The starting design is a 65-residue, three-helix minibinder against a CENP-V/GFA domain-containing protein from leotiomyceta.

Target: MKTSLCHCRPCRKISGGTASLNLTVPDKNFVLKTGELKKVRTTHVDEGFDFSIAFCPDCGSPIYGQPHPNPGDPELGIVVIQVGTLDNMGPLKATPTVEINVKHRLPWVGKVESAHQKRTYVD

Starting design: NNEMSWEEAKKYMKEYIEAVAKKHGVDINELYKLAEEFIKKNKPIDPADALFQFYILLKRIVRSQ

Backbone model:
């Protein structure tokens, strides 16, 4: 499984840290094992798309984000999992293959040298 | 298996391209060309992650019309 490290401002808020380690999966393959997650909907401050954050109401941990398409567009078909919340340590131990939104990387945070570097989501 | 293949990602990209071209009157052939170039550049990363990034690219193109 390949993960991404995202430095965007919403990801810093979600993780409460310098970046978010993300695993993106098809939403149809994501099976919620409990009915305990709560969702909030917000807007990405830089990109303007809406997304929902699903979190555990008992501990407050953000579990995944789900981006929403613009009205009239097809469903996006993916969810973005916070890797640090997975029981399986494999994705957490793997070096991310890409860093995205690196224009927001804090000056004291080192880059992952083997990862592809993307200034925004695209470039 | 809960991973997306590039073949599955291409199917989603086709749907996005067709919807954007119809809705906004953008040249569908240019969008297919853009998708081919995007896939080539992004082969090293996860297809599901790249798919979302491609959707963001399409949104930017529409805004520049």

Binder helix 3 lies across the target, with its F52 among target F49, P67, L76, I78 and Y121. Helix 1 follows the target loop from P71 to G77, and the binder's N-terminus rests near target M1 and N29. All structures and binding effects here are computed, and none has been tested experimentally. Each step changes the parent sequence, the best design so far.

## Step 1: N1S+N2I+P44E

Binder N1 and N2 touch target N29, while P44 meets target K2 and H116. With N1S+N2I+P44E, the binder is predicted to bind more readily, and all three changes are kept. I2 packs on target M1 and V25, and E44 hydrogen-bonds to target H116. Either could contribute.

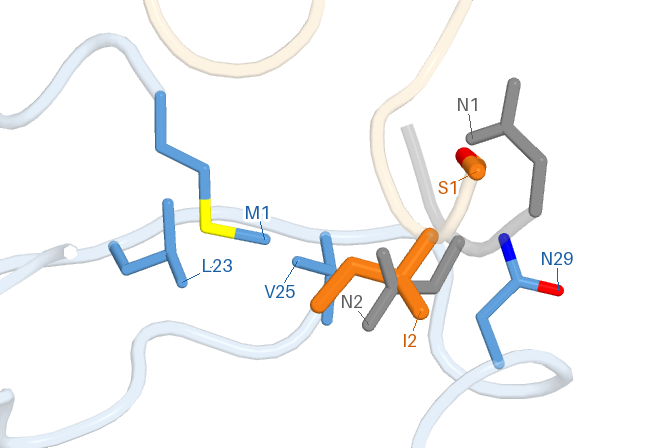
N2I and N1S near target M1, V25 and N29, with old side chains gray, new ones orange and target residues blue. Throughout, dashed lines are the polar contacts of just the one model drawn; the text counts only contacts that most of the models share.

## Step 2: I2T+E8Q+D46R+F52H

Binder I2 packs on target M1 and V25, E8 pairs with target K28, D46 grazes target K2 and T24, and F52 occupies its hydrophobic pocket. The set is predicted to fall far behind the parent sequence and is dropped. T2 loses its packing and Q8 the salt bridge. R46 brings positive charge against target K2, and H52 puts a polar ring among nonpolar neighbors, both plausible costs.

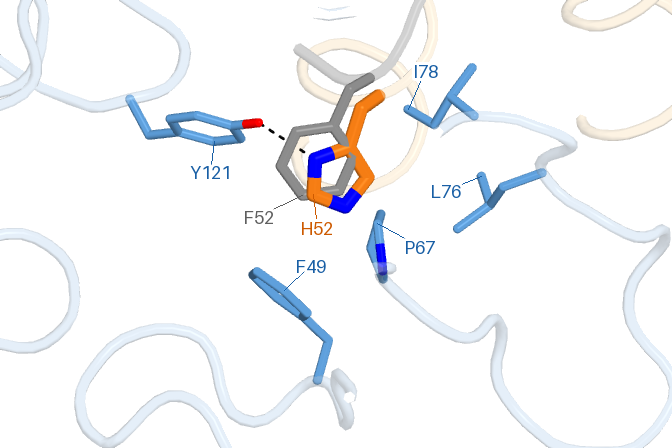
F52H among target F49, P67, L76, I78 and Y121.

## Step 3: Y12E

Consider Y12E, replacing a helix 1 ring that rests on target L76. It leaves predicted binding about the same and is not kept. E12 only brushes target E75, suggesting that the ring's packing matters little.

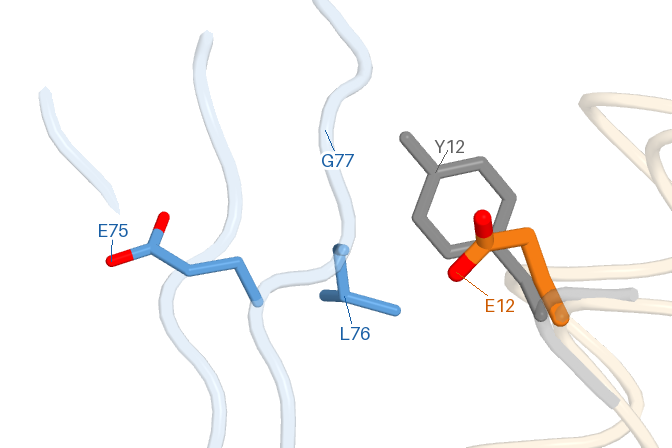
Y12E beside target E75, L76 and G77.

## Step 4: E3R+F38L+K43M+D49E

Binder E3 contacts target M1 and K2, and D49 hydrogen-bonds to target T24; F38 and K43 hardly reach the target. The changed binder is expected to bind less readily and is set aside. Although E49 also reaches target S4, R3 loses the hydrogen bond to target K2 and sits near its like charge, a possible source of repulsion.

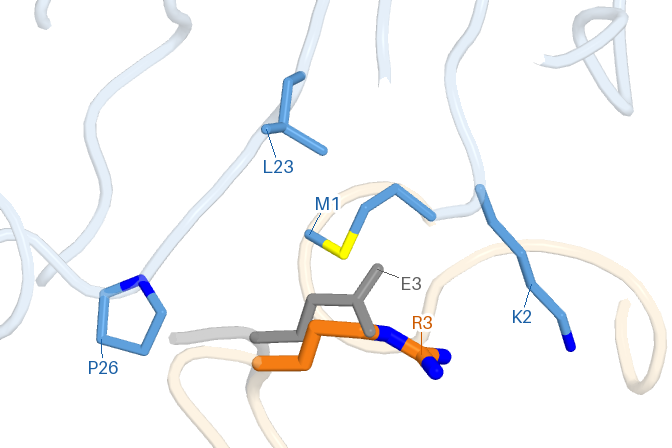
E3R near target M1 and K2.

## Step 5: Y16L

Binder Y16 packs on target P74 and L76 and hydrogen-bonds to that loop's backbone. Y16L outperforms the parent sequence in the prediction and is carried forward. Leucine keeps the packing without the hydrogen bonds, while binder L51 gains contact with target L76 and binder K23 pairs with target D73. The smaller side chain may let the loop settle more comfortably.

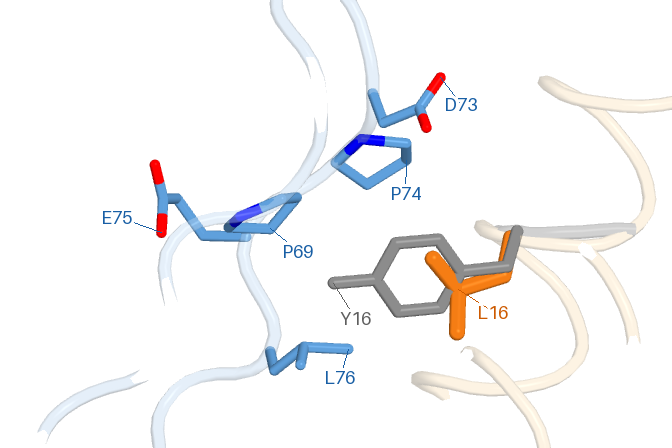
Y16L against target D73, P74 and L76.

## Step 6: A19S+D46N+Y55M+K59M

Binder A19 touches target P74, and D46 grazes target K2 and T24. Y55 contacts target P69, N70, D73 and L76, while K59 hydrogen-bonds to target N70. Together the changes improve predicted binding, and all are kept.

S19 hydrogen-bonds to target D73, and N46 to the backbone of target K2 and T24. Both methionines pack on target F49 and P69. Flexible nonpolar chains probably suit that patch, though no change is tested alone.

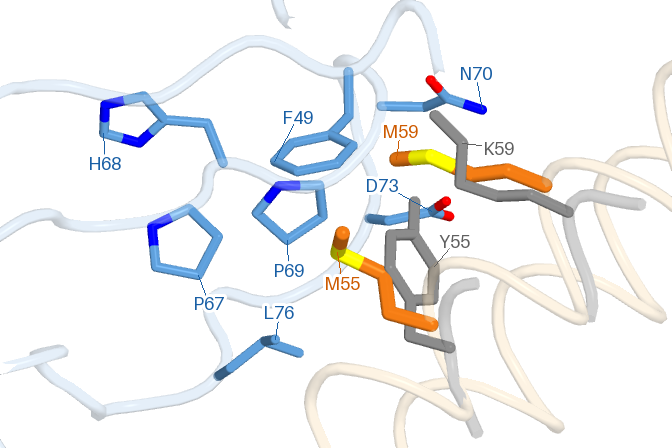
Y55M and K59M near target F49, P69, N70 and L76.

## Step 7: N46D+I56V+L57G

Binder N46 bonds to the target backbone, I56 packs on target F49, Y121 and V122, and L57 skims target V122. This version is predicted to bind less readily and is dropped. D46, lacking asparagine's amide donor, loses the backbone bonds, and V56 no longer reaches target V122. Glycine may also destabilize helix 3.

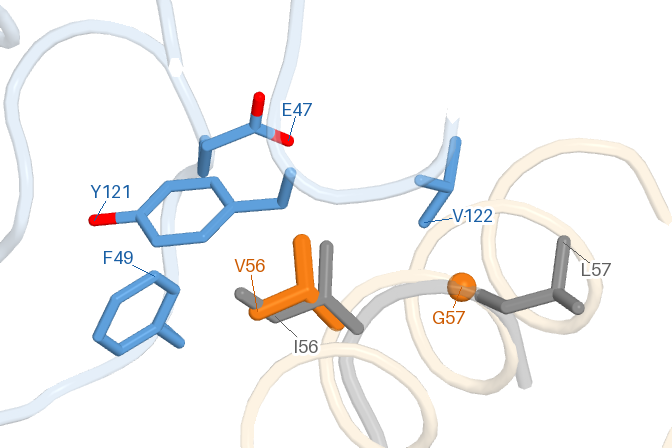
I56V and L57G near target F49, Y121 and V122.

## Step 8: Q53M

Binder Q53 hydrogen-bonds to target K118 and packs on target Y121. Q53M roughly matches the parent sequence in modeled binding, so glutamine stays. Methionine packs on target I100 and K118 instead, apparently an even trade.

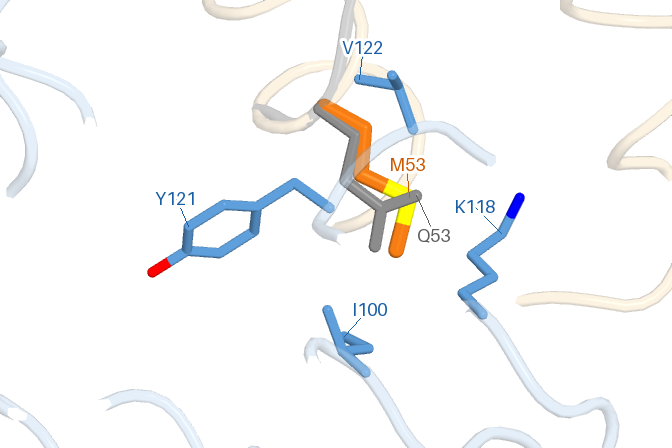
Q53M near target I100, K118 and Y121.

## Step 9: E8Q+A48T+Q53E

Binder E8 pairs with target K28, A48 sits against target T24, and Q53 bonds to target K118. The combination worsens predicted binding and is not kept. E53 forms a salt bridge with target K118, and T48 extends to target V25 and I78, but Q8 loses its partner. That loss or crowding at binder position 48 may outweigh the gains.

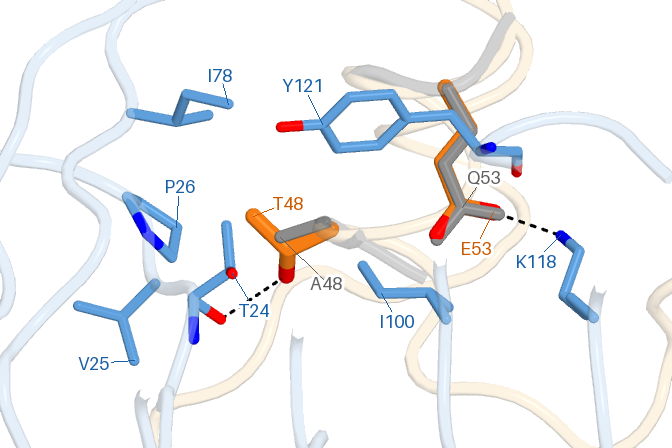
Q53E and A48T near target K118, Y121, T24 and I78.

## Step 10: A48I+M55F+I56F

Binder A48 touches target T24, while M55 and I56 both pack on target F49. With these changes, the binder is expected to bind far less readily, and the parent sequence stands. I48 reaches target V25, P26 and I78, while binder E3 and M4 lose their target contacts, suggesting that the added bulk displaces the N-terminus. F55 also loses target F49.

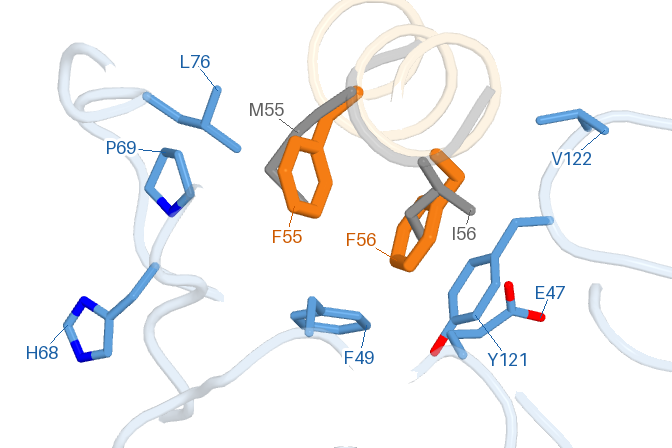
M55F and I56F near target F49, P69, L76 and Y121.

## Step 11: I2L+Y12K+R60H

Binder I2 packs on target M1 and V25, Y12 on target L76 and G77, and R60 pairs with target E47. The set is predicted to match the parent sequence, more or less, and is not adopted. L2 keeps target M1, K12 keeps target L76, and H60 hydrogen-bonds to target E47, which may be enough. Binder E8 also loses its salt bridge without evident cost.

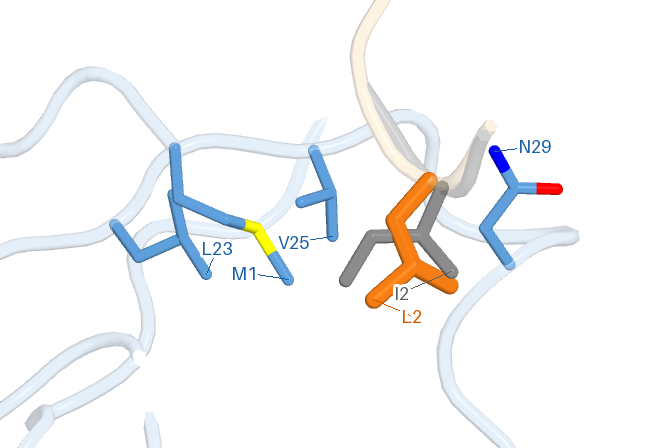
I2L near target M1, V25 and N29.

## Step 12: K43P

Consider K43P, at a binder loop position that scarcely touches target K2. Predicted binding is about unchanged, and lysine stays. Proline is equally peripheral, while neighboring binder E44 shifts its backbone bond from target K2 to T97, perhaps compensating.

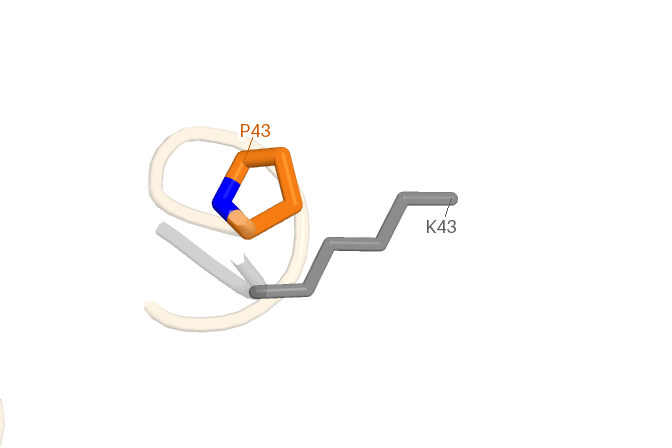
K43P, with no target residue close enough to be drawn.

## Step 13: E8F+E15Y+L51I+F52Y

Binder E8 pairs with target K28, E15 grazes target P74, L51 packs on target L76, and F52 fills the pocket. The new binder is modeled as binding less readily and is dropped. Y15 packs on target P74, but F8 finds no partner and binder S19 loses its bond to target D73. I51 and Y52 keep their predecessors' neighbors, though the added hydroxyl may suit the nonpolar pocket poorly.

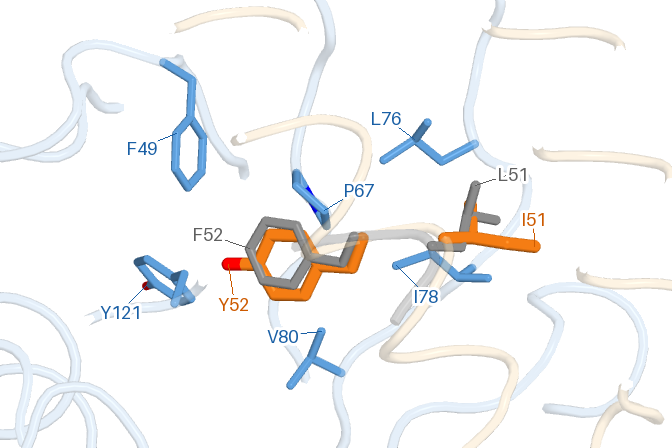
F52Y and L51I near target F49, L76, I78 and Y121.

## Step 14: M4F

Binder M4 packs on target P26. M4F underperforms the parent sequence in the prediction, so methionine stays. The ring keeps target P26 and adds I78, so the contacts do not explain the decline.

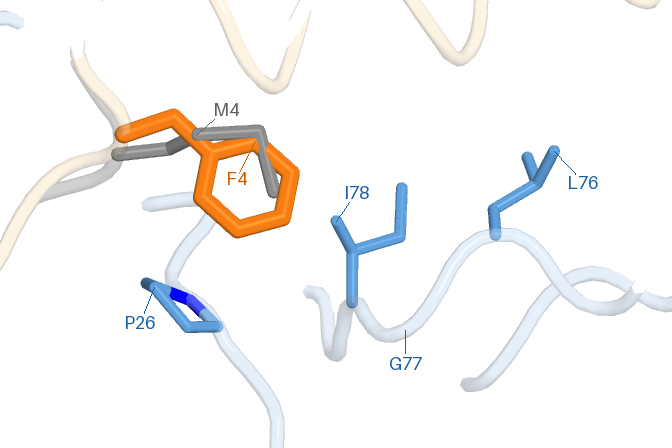
M4F beside target P26 and I78.

## Step 15: N42Y+N46Y+R63T

Binder N42 hydrogen-bonds to target K118, N46 to the backbone of target K2 and T24, and R63 to that of target E47. The changes worsen predicted binding sharply and are discarded. All these bonds disappear, as do those from binder E3 and E44 to target K2. Y42 bonds to target V122's backbone and both rings find packing, seemingly too little to replace the polar network.

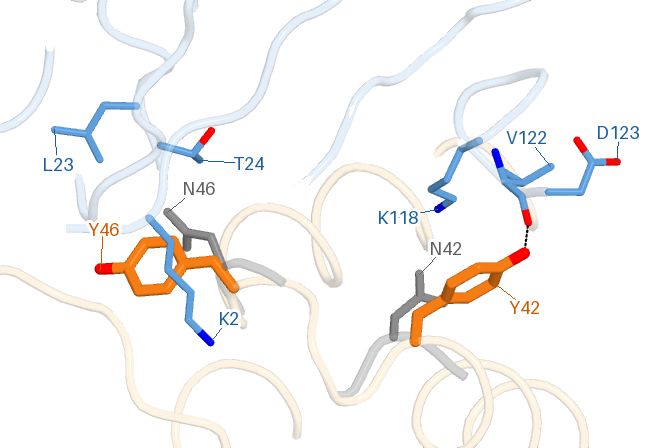
N46Y and N42Y near target K2, T24, K118 and V122.

## Step 16: N42I+A48L+L57F

Binder N42 bonds to target K118, A48 touches target T24, and L57 skims target V122. This binder is predicted to bind far less readily and is dropped. I42 has no lasting contact, and F57 stays marginal. L48 reaches target V25, P26 and I78 while binder E3 and M4 come away, echoing step 10 and again suggesting crowding.

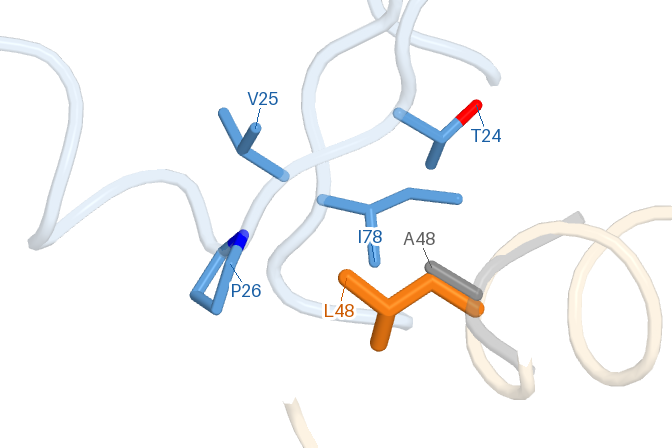
A48L against target T24, V25, P26 and I78.

## The resulting design

The best design comes from step 6 and carries N1S+N2I+Y16L+A19S+P44E+D46N+Y55M+K59M. It has a confidently modeled interface and is predicted to bind far better than the start.

Final design: SIEMSWEEAKKYMKELIESVAKKHGVDINELYKLAEEFIKKNKEINPADALFQFMILLMRIVRSQ

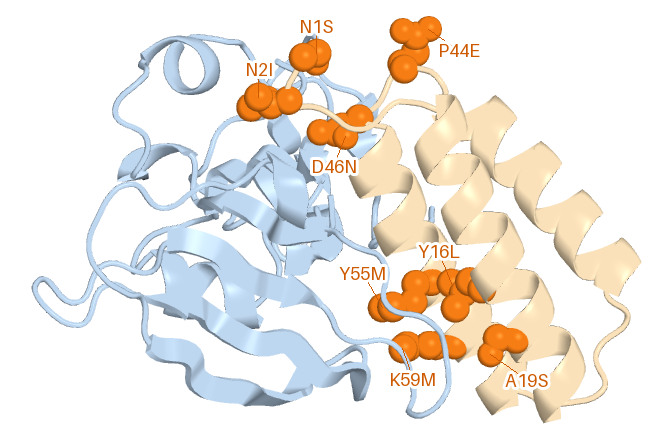
The whole final complex, with the target pale blue, the binder pale orange and side chains that differ from the start as orange spheres.

## What this target wants

The predictions favor a nonpolar face on helix 3: binder F52 in the pocket of target F49, P67, I78, V80 and Y121, with M55, I56 and M59 around target F49. At the target's D73–P74 loop, they favor leucine over tyrosine at binder position 16, the only gain traced to a single change. Binder S19 and K23 supply polar partners for target D73.

Near the target's N-terminal end, the favored binder has an aliphatic residue at 2, methionine at 4, and asparagine at 46 to bond with the backbone. Binder N42 adds a hydrogen bond to target K118. Binder positions 12, 43 and 53 tolerate the single changes tried.

The predictions argue against phenylalanine at binder position 4. On weaker evidence, since these changes come in groups, they also discourage anything larger than alanine at 48, polar rings at 52, positive charge beside target K2, and giving up the asparagines at 42 and 46.